# Substitutions in a minibinder against an archaeal glutaredoxin domain-containing protein

The starting design is a 92-residue minibinder that rests a loop and two helices against its target, a glutaredoxin domain-containing protein from Archaea.

Target sequence: MAEKHKIVVYALSTCPYCKRTKRFLDDHKVAYEHIDVDLLDDSKQDEVLDKVEKLTGMRSFPVVVIGTEHWVGHDEQRLKKALNL

Starting design: SPSLIEEIKFYRGNGRASLAEAKFYKKLEKRLEEKLKERGIEADDYIMEEIMIIAIEIKDYLEKLGVSEDELLDKMADMAIEIYLELKKANQ

In silico complex, binder last:
């Protein structure tokens, strides 16, 4: 059986690219967790921004993490490939 | 402008945003809601998302006009709706 990967989306609640990523996952009934970084309190927000920057080299959203892969931005072709859709 | 519309036709809706832009996007979304209501256009979440992304894609072009933030939001909203409507016509 194929191994399922945990999916995490770091997002901004008002960003349309973040909304588009979440909608793509929802539409394909893919389970994921998300963190709306703009809604976190200041200390947790700074912590997550630092984590995102260490992972990606930038403080931009969405950040999609699937297993050992990650990327920055909404990228429908990358999503399709990573999810075998 | 025709050249901007030509550029947008190859747009795929991929992109990213920073935290600083989140506040600006909230203002833009409100301005778009107002403009769509004035035009009698009903927009669901899919339509709003698409128009928002078009507006963001033309922002750098419009910033070169050197206008206030309020005028920038106004022009982004108006132009993005016009481009959206043109793109839908072209796909029919």
């Amino acid at each position: 059986m194929a191994e399922k990967h945990k999916i995490v989306v770091y997002a901004l609640s008002t960003c349309p690219y973040c909304k588009r990523t979440k909608r793509f996952l929802d539409d394909h009934k893919v389970a994921y967790e998300h963190i709306d970084v703009d809604l976190l309190d200041d200390s947790k927000q700074d912590e997550v921004l630092d984590k995102v920057e260490k992972l990606t080299g930038m403080r931009s959203f969405p950040v999609v993490v699937i297993g050992t892969e990650h990327w920055v931005g909404h990228d429908e072709q990358r999503l399709k490939k990573a999810l075998n859709l | 402008s025709p050249s901007l519309i030509e550029e947008i036709k190859f747009y795929r809706g991929n992109g990213r945003a920073s935290l600083a832009e989140a506040k600006f996007y909230k203002k833009l979304e409100k301005r778009l809601e107002e403009k769509l209501k004035e035009r009698g256009i009903e927009a669901d979440d899919y339509i709003m998302e698409e128009i928002m992304i078009i507006a963001i894609e033309i922002k750098d072009y419009l910033e070169k006009l050197g206008v206030s933030e309020d005028e920038l939001l106004d022009k982004m909203a108006d132009m993005a709706i016009e481009i959206y409507l043109e793109l839908k016509k072209a796909n029919q």

In the binder's loop, G15 and A17 form backbone hydrogen bonds with target H74 and F61. Helix 2 places L19 against target D38 and Q45 and pairs E29 with target K19. Helix 3 covers target P16 and Y17 using M52, I53 and I56, while its E49 forms salt bridges with target R20 and R23. All structures and effects on binding described here come from computation, not experiment.

(1) The first mutant combines L19F and A22M in helix 2, where L19 meets target D38 and Q45, and A22 touches target L12 and hydrogen-bonds through its backbone to T14. Predicted affinity increases, and this becomes the running best. F19 additionally reaches target L12, L49 and F61 and forms a backbone hydrogen bond with target R59, while M22 lies against target D38. The ring probably fills a partly hydrophobic pocket more completely, although the two substitutions are not tested separately.

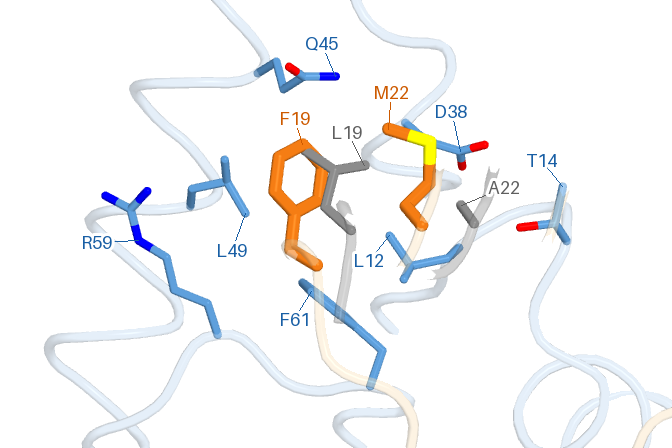
L19F and A22M near target L12, D38, L49 and F61, with old side chains in gray, new ones in orange and target residues in blue. These views use one predicted model apiece and draw its polar contacts as dashes; the description keeps to bonds found in a majority of the models.

(2) E49W replaces the helix 3 glutamate that touches target P16 and pairs with target R20 and R23. The mutant is expected to be a much weaker binder. W49 leans on target K19, and both salt bridges disappear, suggesting that bulk cannot replace negative charge beside this basic helix.

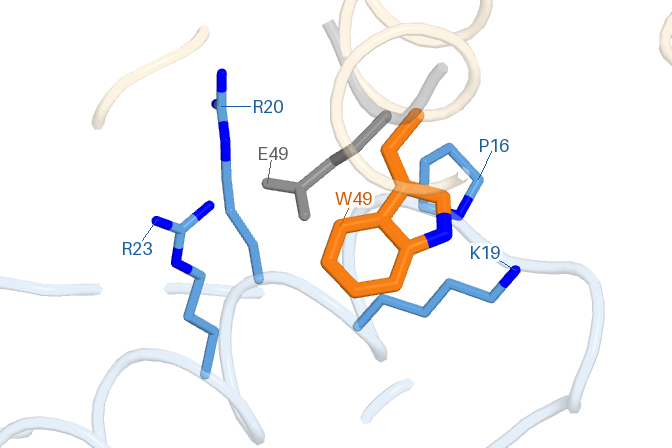
E49W beside target P16, K19, R20 and R23.

(3) N14H, R16N and F19L alter the pocket phenylalanine and two loop residues: N14 touches target H74 and D75, and R16 lies across target M58, S60 and V72. Predicted affinity decreases sharply. H14 loses target H74, N16 loses target M58, and L19 only grazes the pocket. Poorer filling is a plausible cause, though the loop changes may contribute.

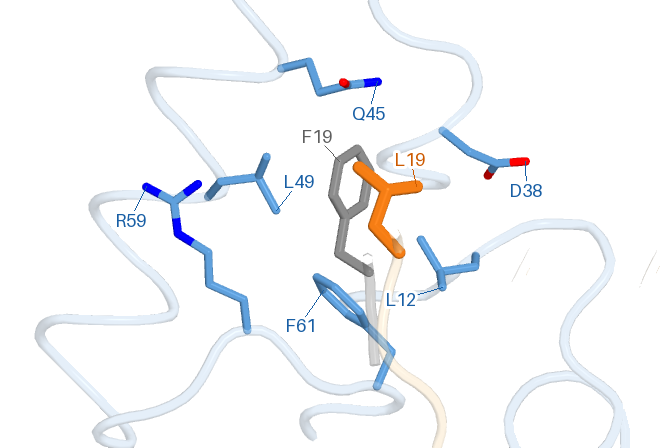
F19L among target L12, D38, Q45, L49 and F61.

(4) N14L, S18N and E49F are made together. N14 contacts target H74 and D75, its loop neighbor S18 brushes target L12, R59 and S60, and E49 bridges the two target arginines. A far weaker binder is expected. The mutant cannot be placed reliably on the target, so its contacts are unknown; removal of the E49 charge is one possible explanation.

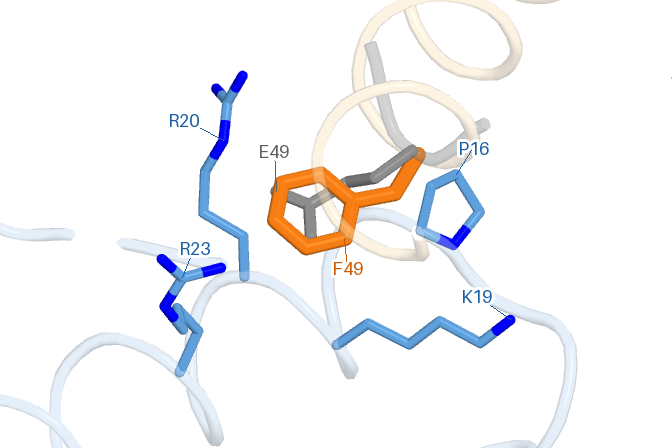
E49F with target P16, K19, R20 and R23.

(5) N91Q lengthens a helix 4 side chain that has no persistent contact with the target. Predicted affinity decreases. Q91 also stays clear of the interface, yet the binder loop loses the G13 backbone bond to target R20 and the N14 contact with target H74. Local contacts do not explain this result.

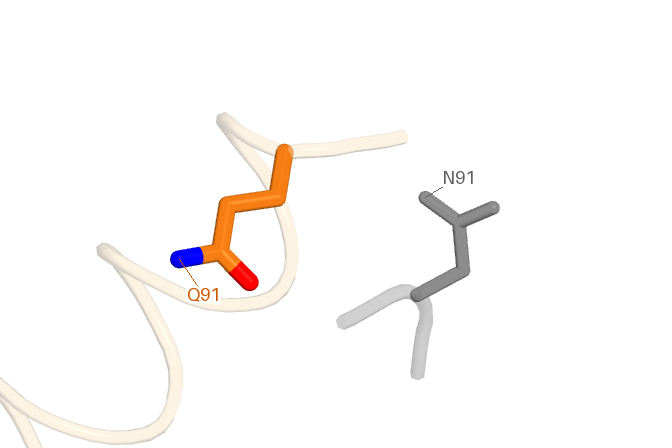
N91Q, with the old binder laid onto the new pose and no target residue close enough to draw.

(6) G13W and K26R change the loop glycine whose backbone bonds to target R20 and a helix 2 lysine resting on target T14. The result is expected to be a weaker binder. R26 keeps that contact and adds a salt bridge to target D38, but W13 loses the backbone bond and only skims target H74. The loop may accommodate tryptophan poorly enough to outweigh the new charge pair.

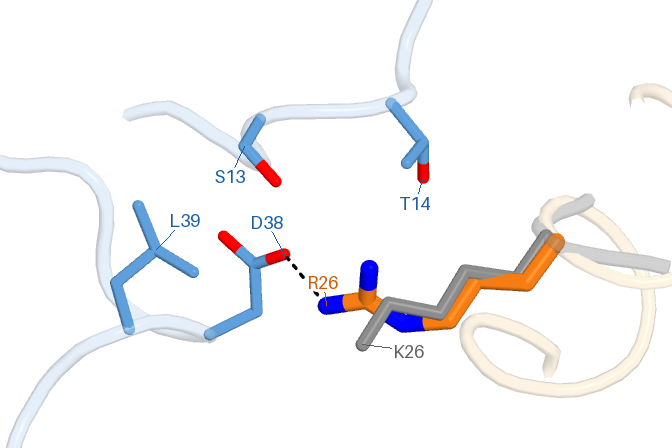
K26R near target T14 and D38.

(7) R16I and A17L affect adjacent loop residues. R16 spans target M58, S60 and V72, while A17 touches target C15 and bonds to the backbone of target F61. Predicted affinity is essentially unchanged, and the running best stands. I16 loses target M58, L17 preserves the alanine's contacts, and binder M22 gains target L12. The intact backbone pairing may help the loop tolerate this combination.

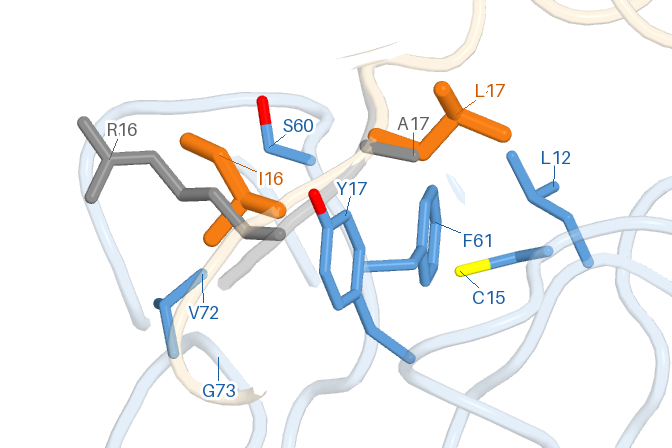
R16I and A17L beside target C15, S60, F61 and V72.

(8) D45Y replaces a helix 3 aspartate in marginal contact with target R23. Predicted affinity decreases. Y45 reaches target K19, but that contact may not compensate for removing an acid near the target's cluster of positive charges.

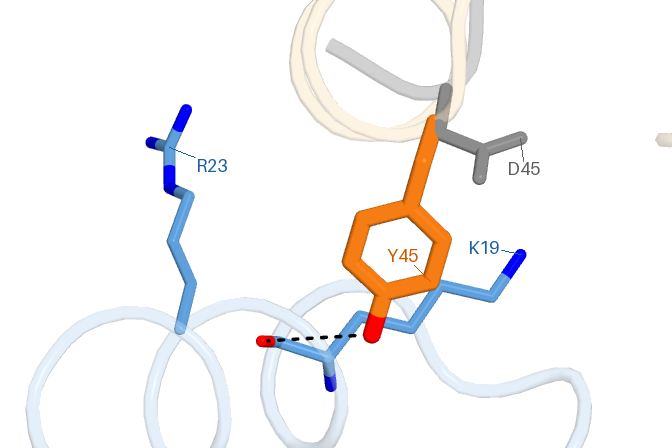
D45Y with target K19 and R23.

(9) In the mutant carrying Y25L, K26N and M52Y, the original Y25 brushes target T14, K26 rests on it, and M52 covers target P16. A weaker binder is expected. L25 makes no lasting contact, while N26 and Y52 both hydrogen-bond to target T14, with Y52 still against target P16. These bonds may not repay the cost of stripping water from polar groups, though no single substitution can be blamed.

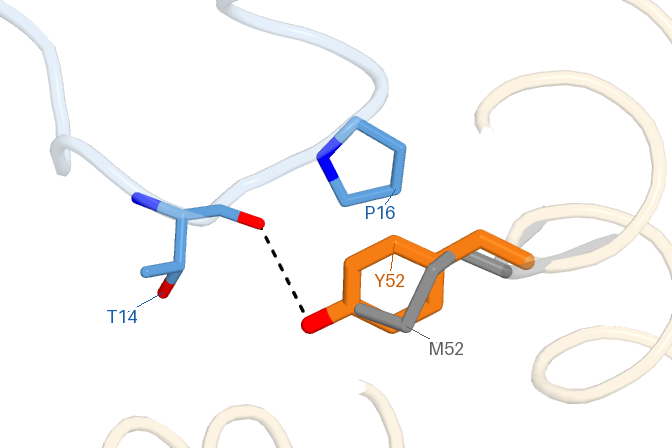
M52Y beside target T14 and P16.

(10) R16D and F19H replace the arginine lying over target M58, S60 and V72 and the phenylalanine in the pocket. Predicted affinity decreases. D16 loses target M58; H19 hydrogen-bonds to target Q45 and keeps its backbone bond, but gives up target D38 and F61. The smaller, more polar ring probably suits the pocket less well, and the aspartate may add a penalty.

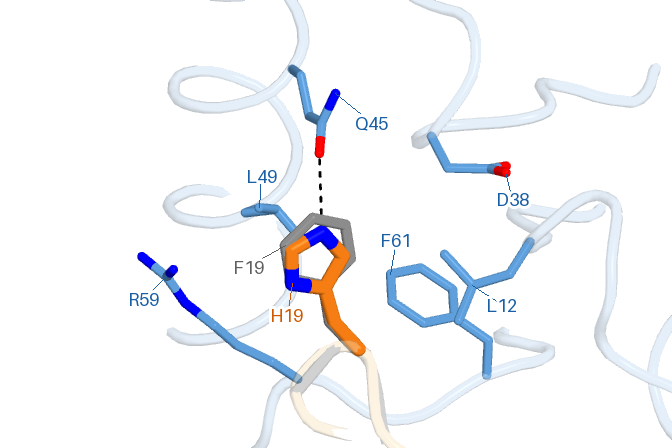
F19H among target L12, Q45, L49 and R59.

(11) R16L changes only the loop residue that contacts target M58, S60 and V72. This mutant is expected to be a weaker binder. L16 loses target M58, and the bond from G13 to target R20 disappears. Arginine's reach may help, but mutant 7 loses the same contacts without a net cost, so they cannot be the whole explanation.

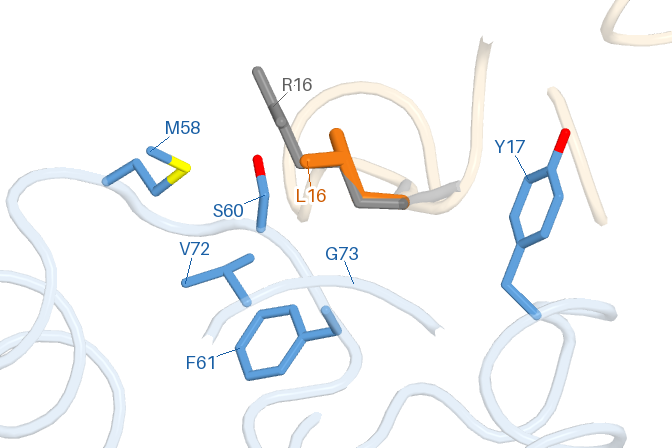
R16L near target M58, S60 and V72.

(12) Y46L, E50N and E57D all fall in helix 3, where Y46 lies against target R23, E50 grazes target R20 and E57 hydrogen-bonds to target Y17. Predicted affinity stays about level, and the substitutions are not kept. L46 and D57 maintain their predecessors' contacts, and N50 hydrogen-bonds to target R20, while G13 loses its bond to that arginine and N14 leaves target H74. Gains and losses may cancel.

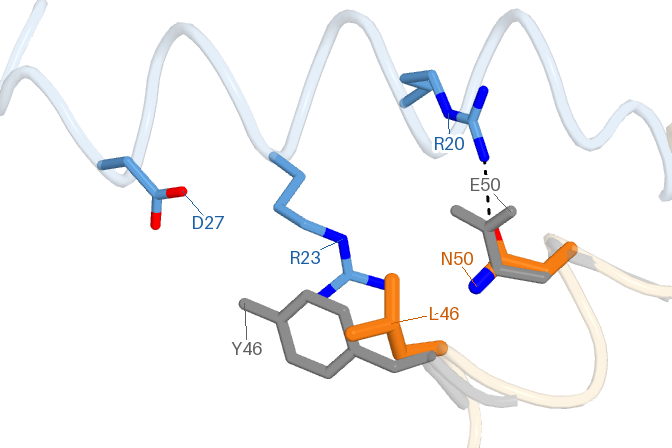
Y46L and E50N beside target R20, R23 and D27.

(13) R12K, Y46F and E49L alter a loop arginine with no stable target contact, the tyrosine on target R23, and the glutamate paired with target R20 and R23. There is a large decrease in predicted affinity. K12 remains unengaged and F46 retains its contact, while L49 touches target P16, K19 and R20 without salt bridges. As in mutant 2, the missing charge is the likeliest cause.

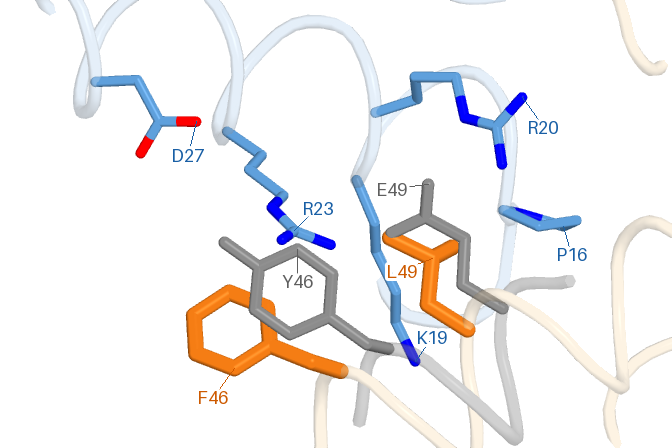
E49L and Y46F with target P16, K19, R20 and R23.

(14) G13E, N14H and A17P modify the loop, where G13 bonds to target R20, N14 touches target H74 and D75, and A17 meets target C15 and F61. The mutant is expected to bind much more weakly. E13 and H14 disengage, and G15 loses its backbone bond to target H74, although P17 stays against the target and adds target Y17. Replacing a flexible glycine while introducing a rigid proline may distort the loop.

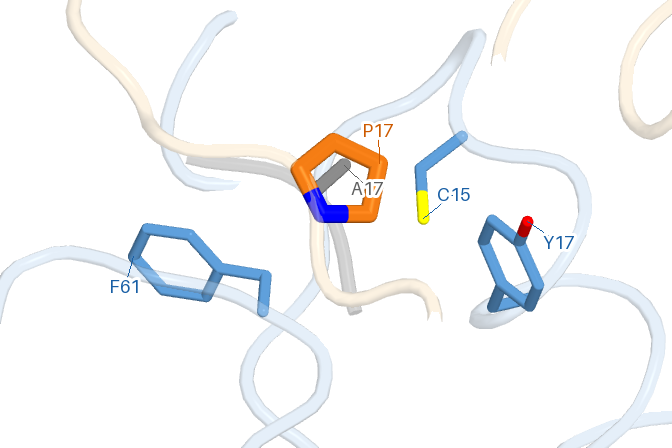
A17P near target C15, Y17 and F61.

(15) F24L, Y25L and Y46E remove three aromatic rings: F24 has no regular target contact, Y25 skims target T14, and Y46 rests on target R23. Predicted affinity increases, and all three join the running best. L24 remains off the interface, L25 reaches target C15, and E46 lies against target R23. G13 and E49 lose contacts with target R20, and N14 with target H74. Extra negative charge near the basic helix may help, as may the leucine's new contact, but neither is isolated.

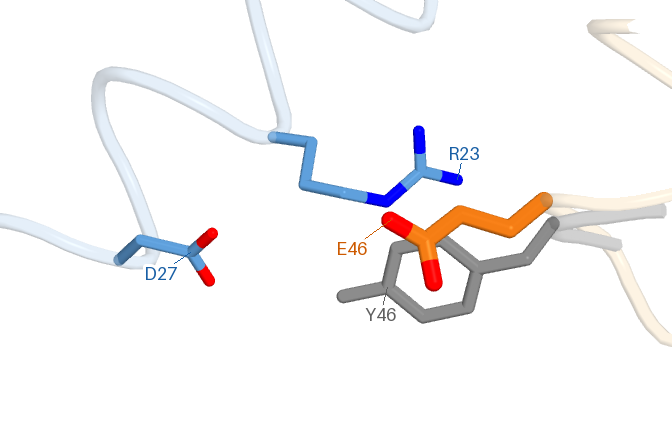
Y46E beside target R23 and D27.

(16) R16I, F19Y and I56W change the arginine across target M58, S60 and V72, the pocket phenylalanine, and the helix 3 isoleucine on target P16 and Y17. Predicted affinity hardly moves, leaving the running best in place. I16 loses target M58, Y19 stays in the pocket and hydrogen-bonds to target Q45, and W56 touches only target Y17. Binder E49 regains its salt bridge with target R20. Keeping a six-membered ring at position 19 may be why the combination is tolerated.

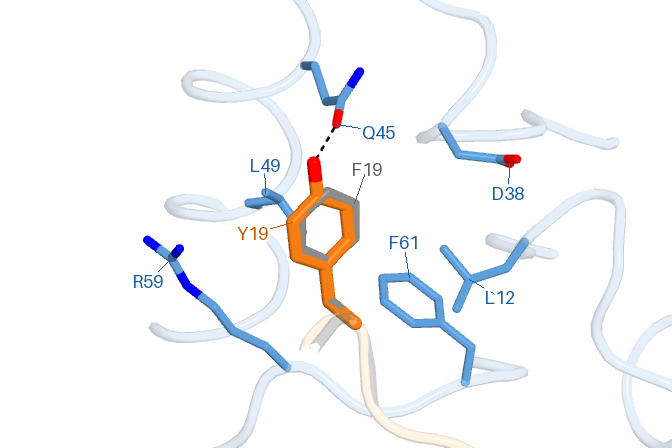
F19Y among target L12, Q45, L49 and R59.

(17) R16I now accompanies F19L and E46Y. Beforehand, R16 reaches target M58, S60 and V72, F19 contacts target L12, D38, Q45 and L49, and E46 meets target R23. A much weaker binder is expected. I16 trades target M58 for G73, L19 touches only target L49 and R59, Y46 stays on target R23, and binder L25 leaves target C15. An underfilled pocket and the lost acid probably both contribute.

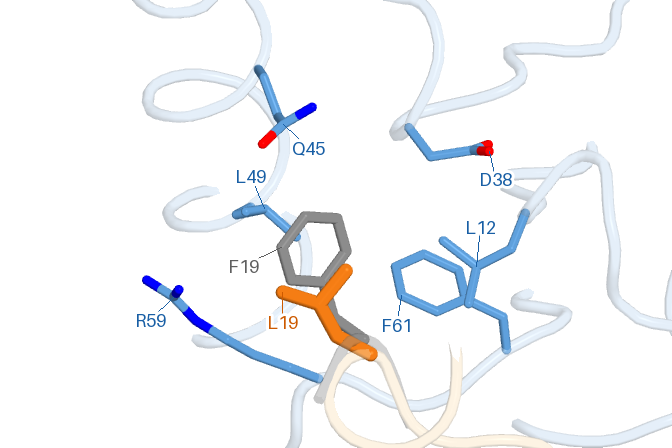
F19L with target L12, D38, Q45, L49 and R59.

(18) R16V, L25F and E46D replace the same loop arginine, the leucine on target C15 and the glutamate on target R23. Predicted affinity decreases steeply. D46 forms a salt bridge with target R23, but V16 loses target M58, F25 merely brushes target T14, and binder E49 leaves target K19. Poorer fit at several sites may outweigh the added bridge.

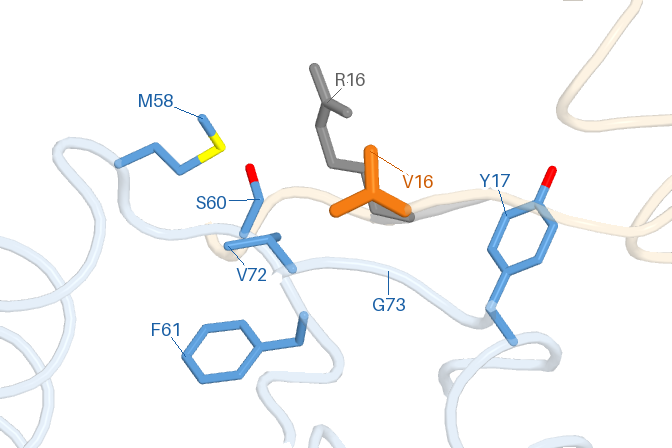
R16V near target M58, S60 and V72.

(19) I56H replaces the helix 3 isoleucine that lies over target P16 and Y17. The mutant is expected to be a stronger binder and becomes the running best. H56 gives up target P16 but both rests against and hydrogen-bonds to target Y17, while binder A17 shifts from target C15 to that tyrosine. Histidine probably suits this site by offering a flat surface and a polar partner together.

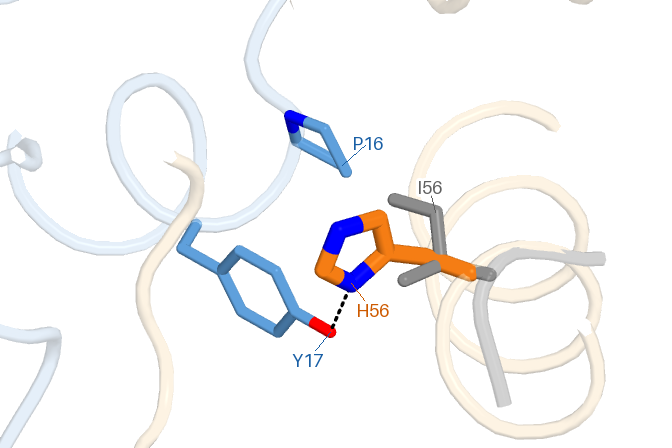
I56H beside target P16 and Y17.

The best design overall is mutant 19, which carries L19F, A22M, F24L, Y25L, Y46E and I56H and is expected to be a much stronger binder than the starting design.

Final design: SPSLIEEIKFYRGNGRASFAEMKLLKKLEKRLEEKLKERGIEADDEIMEEIMIIAHEIKDYLEKLGVSEDELLDKMADMAIEIYLELKKANQ

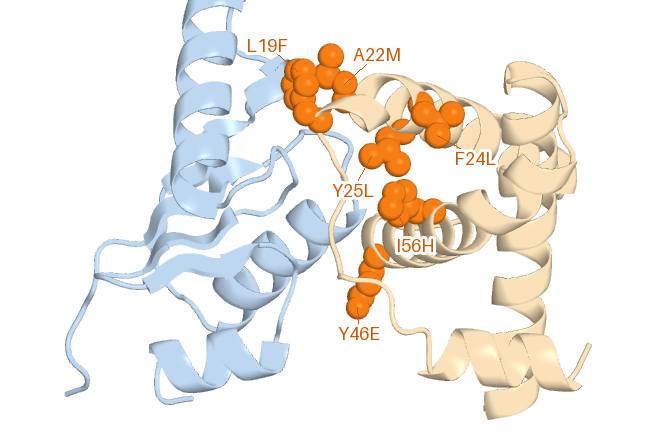
The whole final complex, with the target in pale blue, the binder in pale orange and side chains that differ from the start as orange spheres.

The predictions favor a binder whose G15, A17 and F19 pair through their backbones with target H74, F61 and R59. Position 19 favors a large aromatic ring in the pocket lined by target L12, D38, Q45 and L49: phenylalanine is retained and tyrosine is tolerated in one combination, whereas mutants introducing leucine or histidine lose predicted affinity. Arginine is preferred to leucine at position 16, although isoleucine is tolerated in some combinations.

On helix 3, the clearest preference is for glutamate at position 49, facing target K19, R20 and R23; every mutant lacking it is predicted to bind far more weakly. Binder D45 and probably E46 support this charge match. M52 and I53 supply nonpolar cover for target P16, and histidine at position 56 is favored over isoleucine beside target Y17.

The predictions argue against replacing E49 or D45 with hydrophobic bulk, shrinking the ring at position 19, or remodelling the loop at the cost of its backbone pairing. An added hydrogen bond or salt bridge does not ensure higher predicted affinity when other contacts are given up to gain it.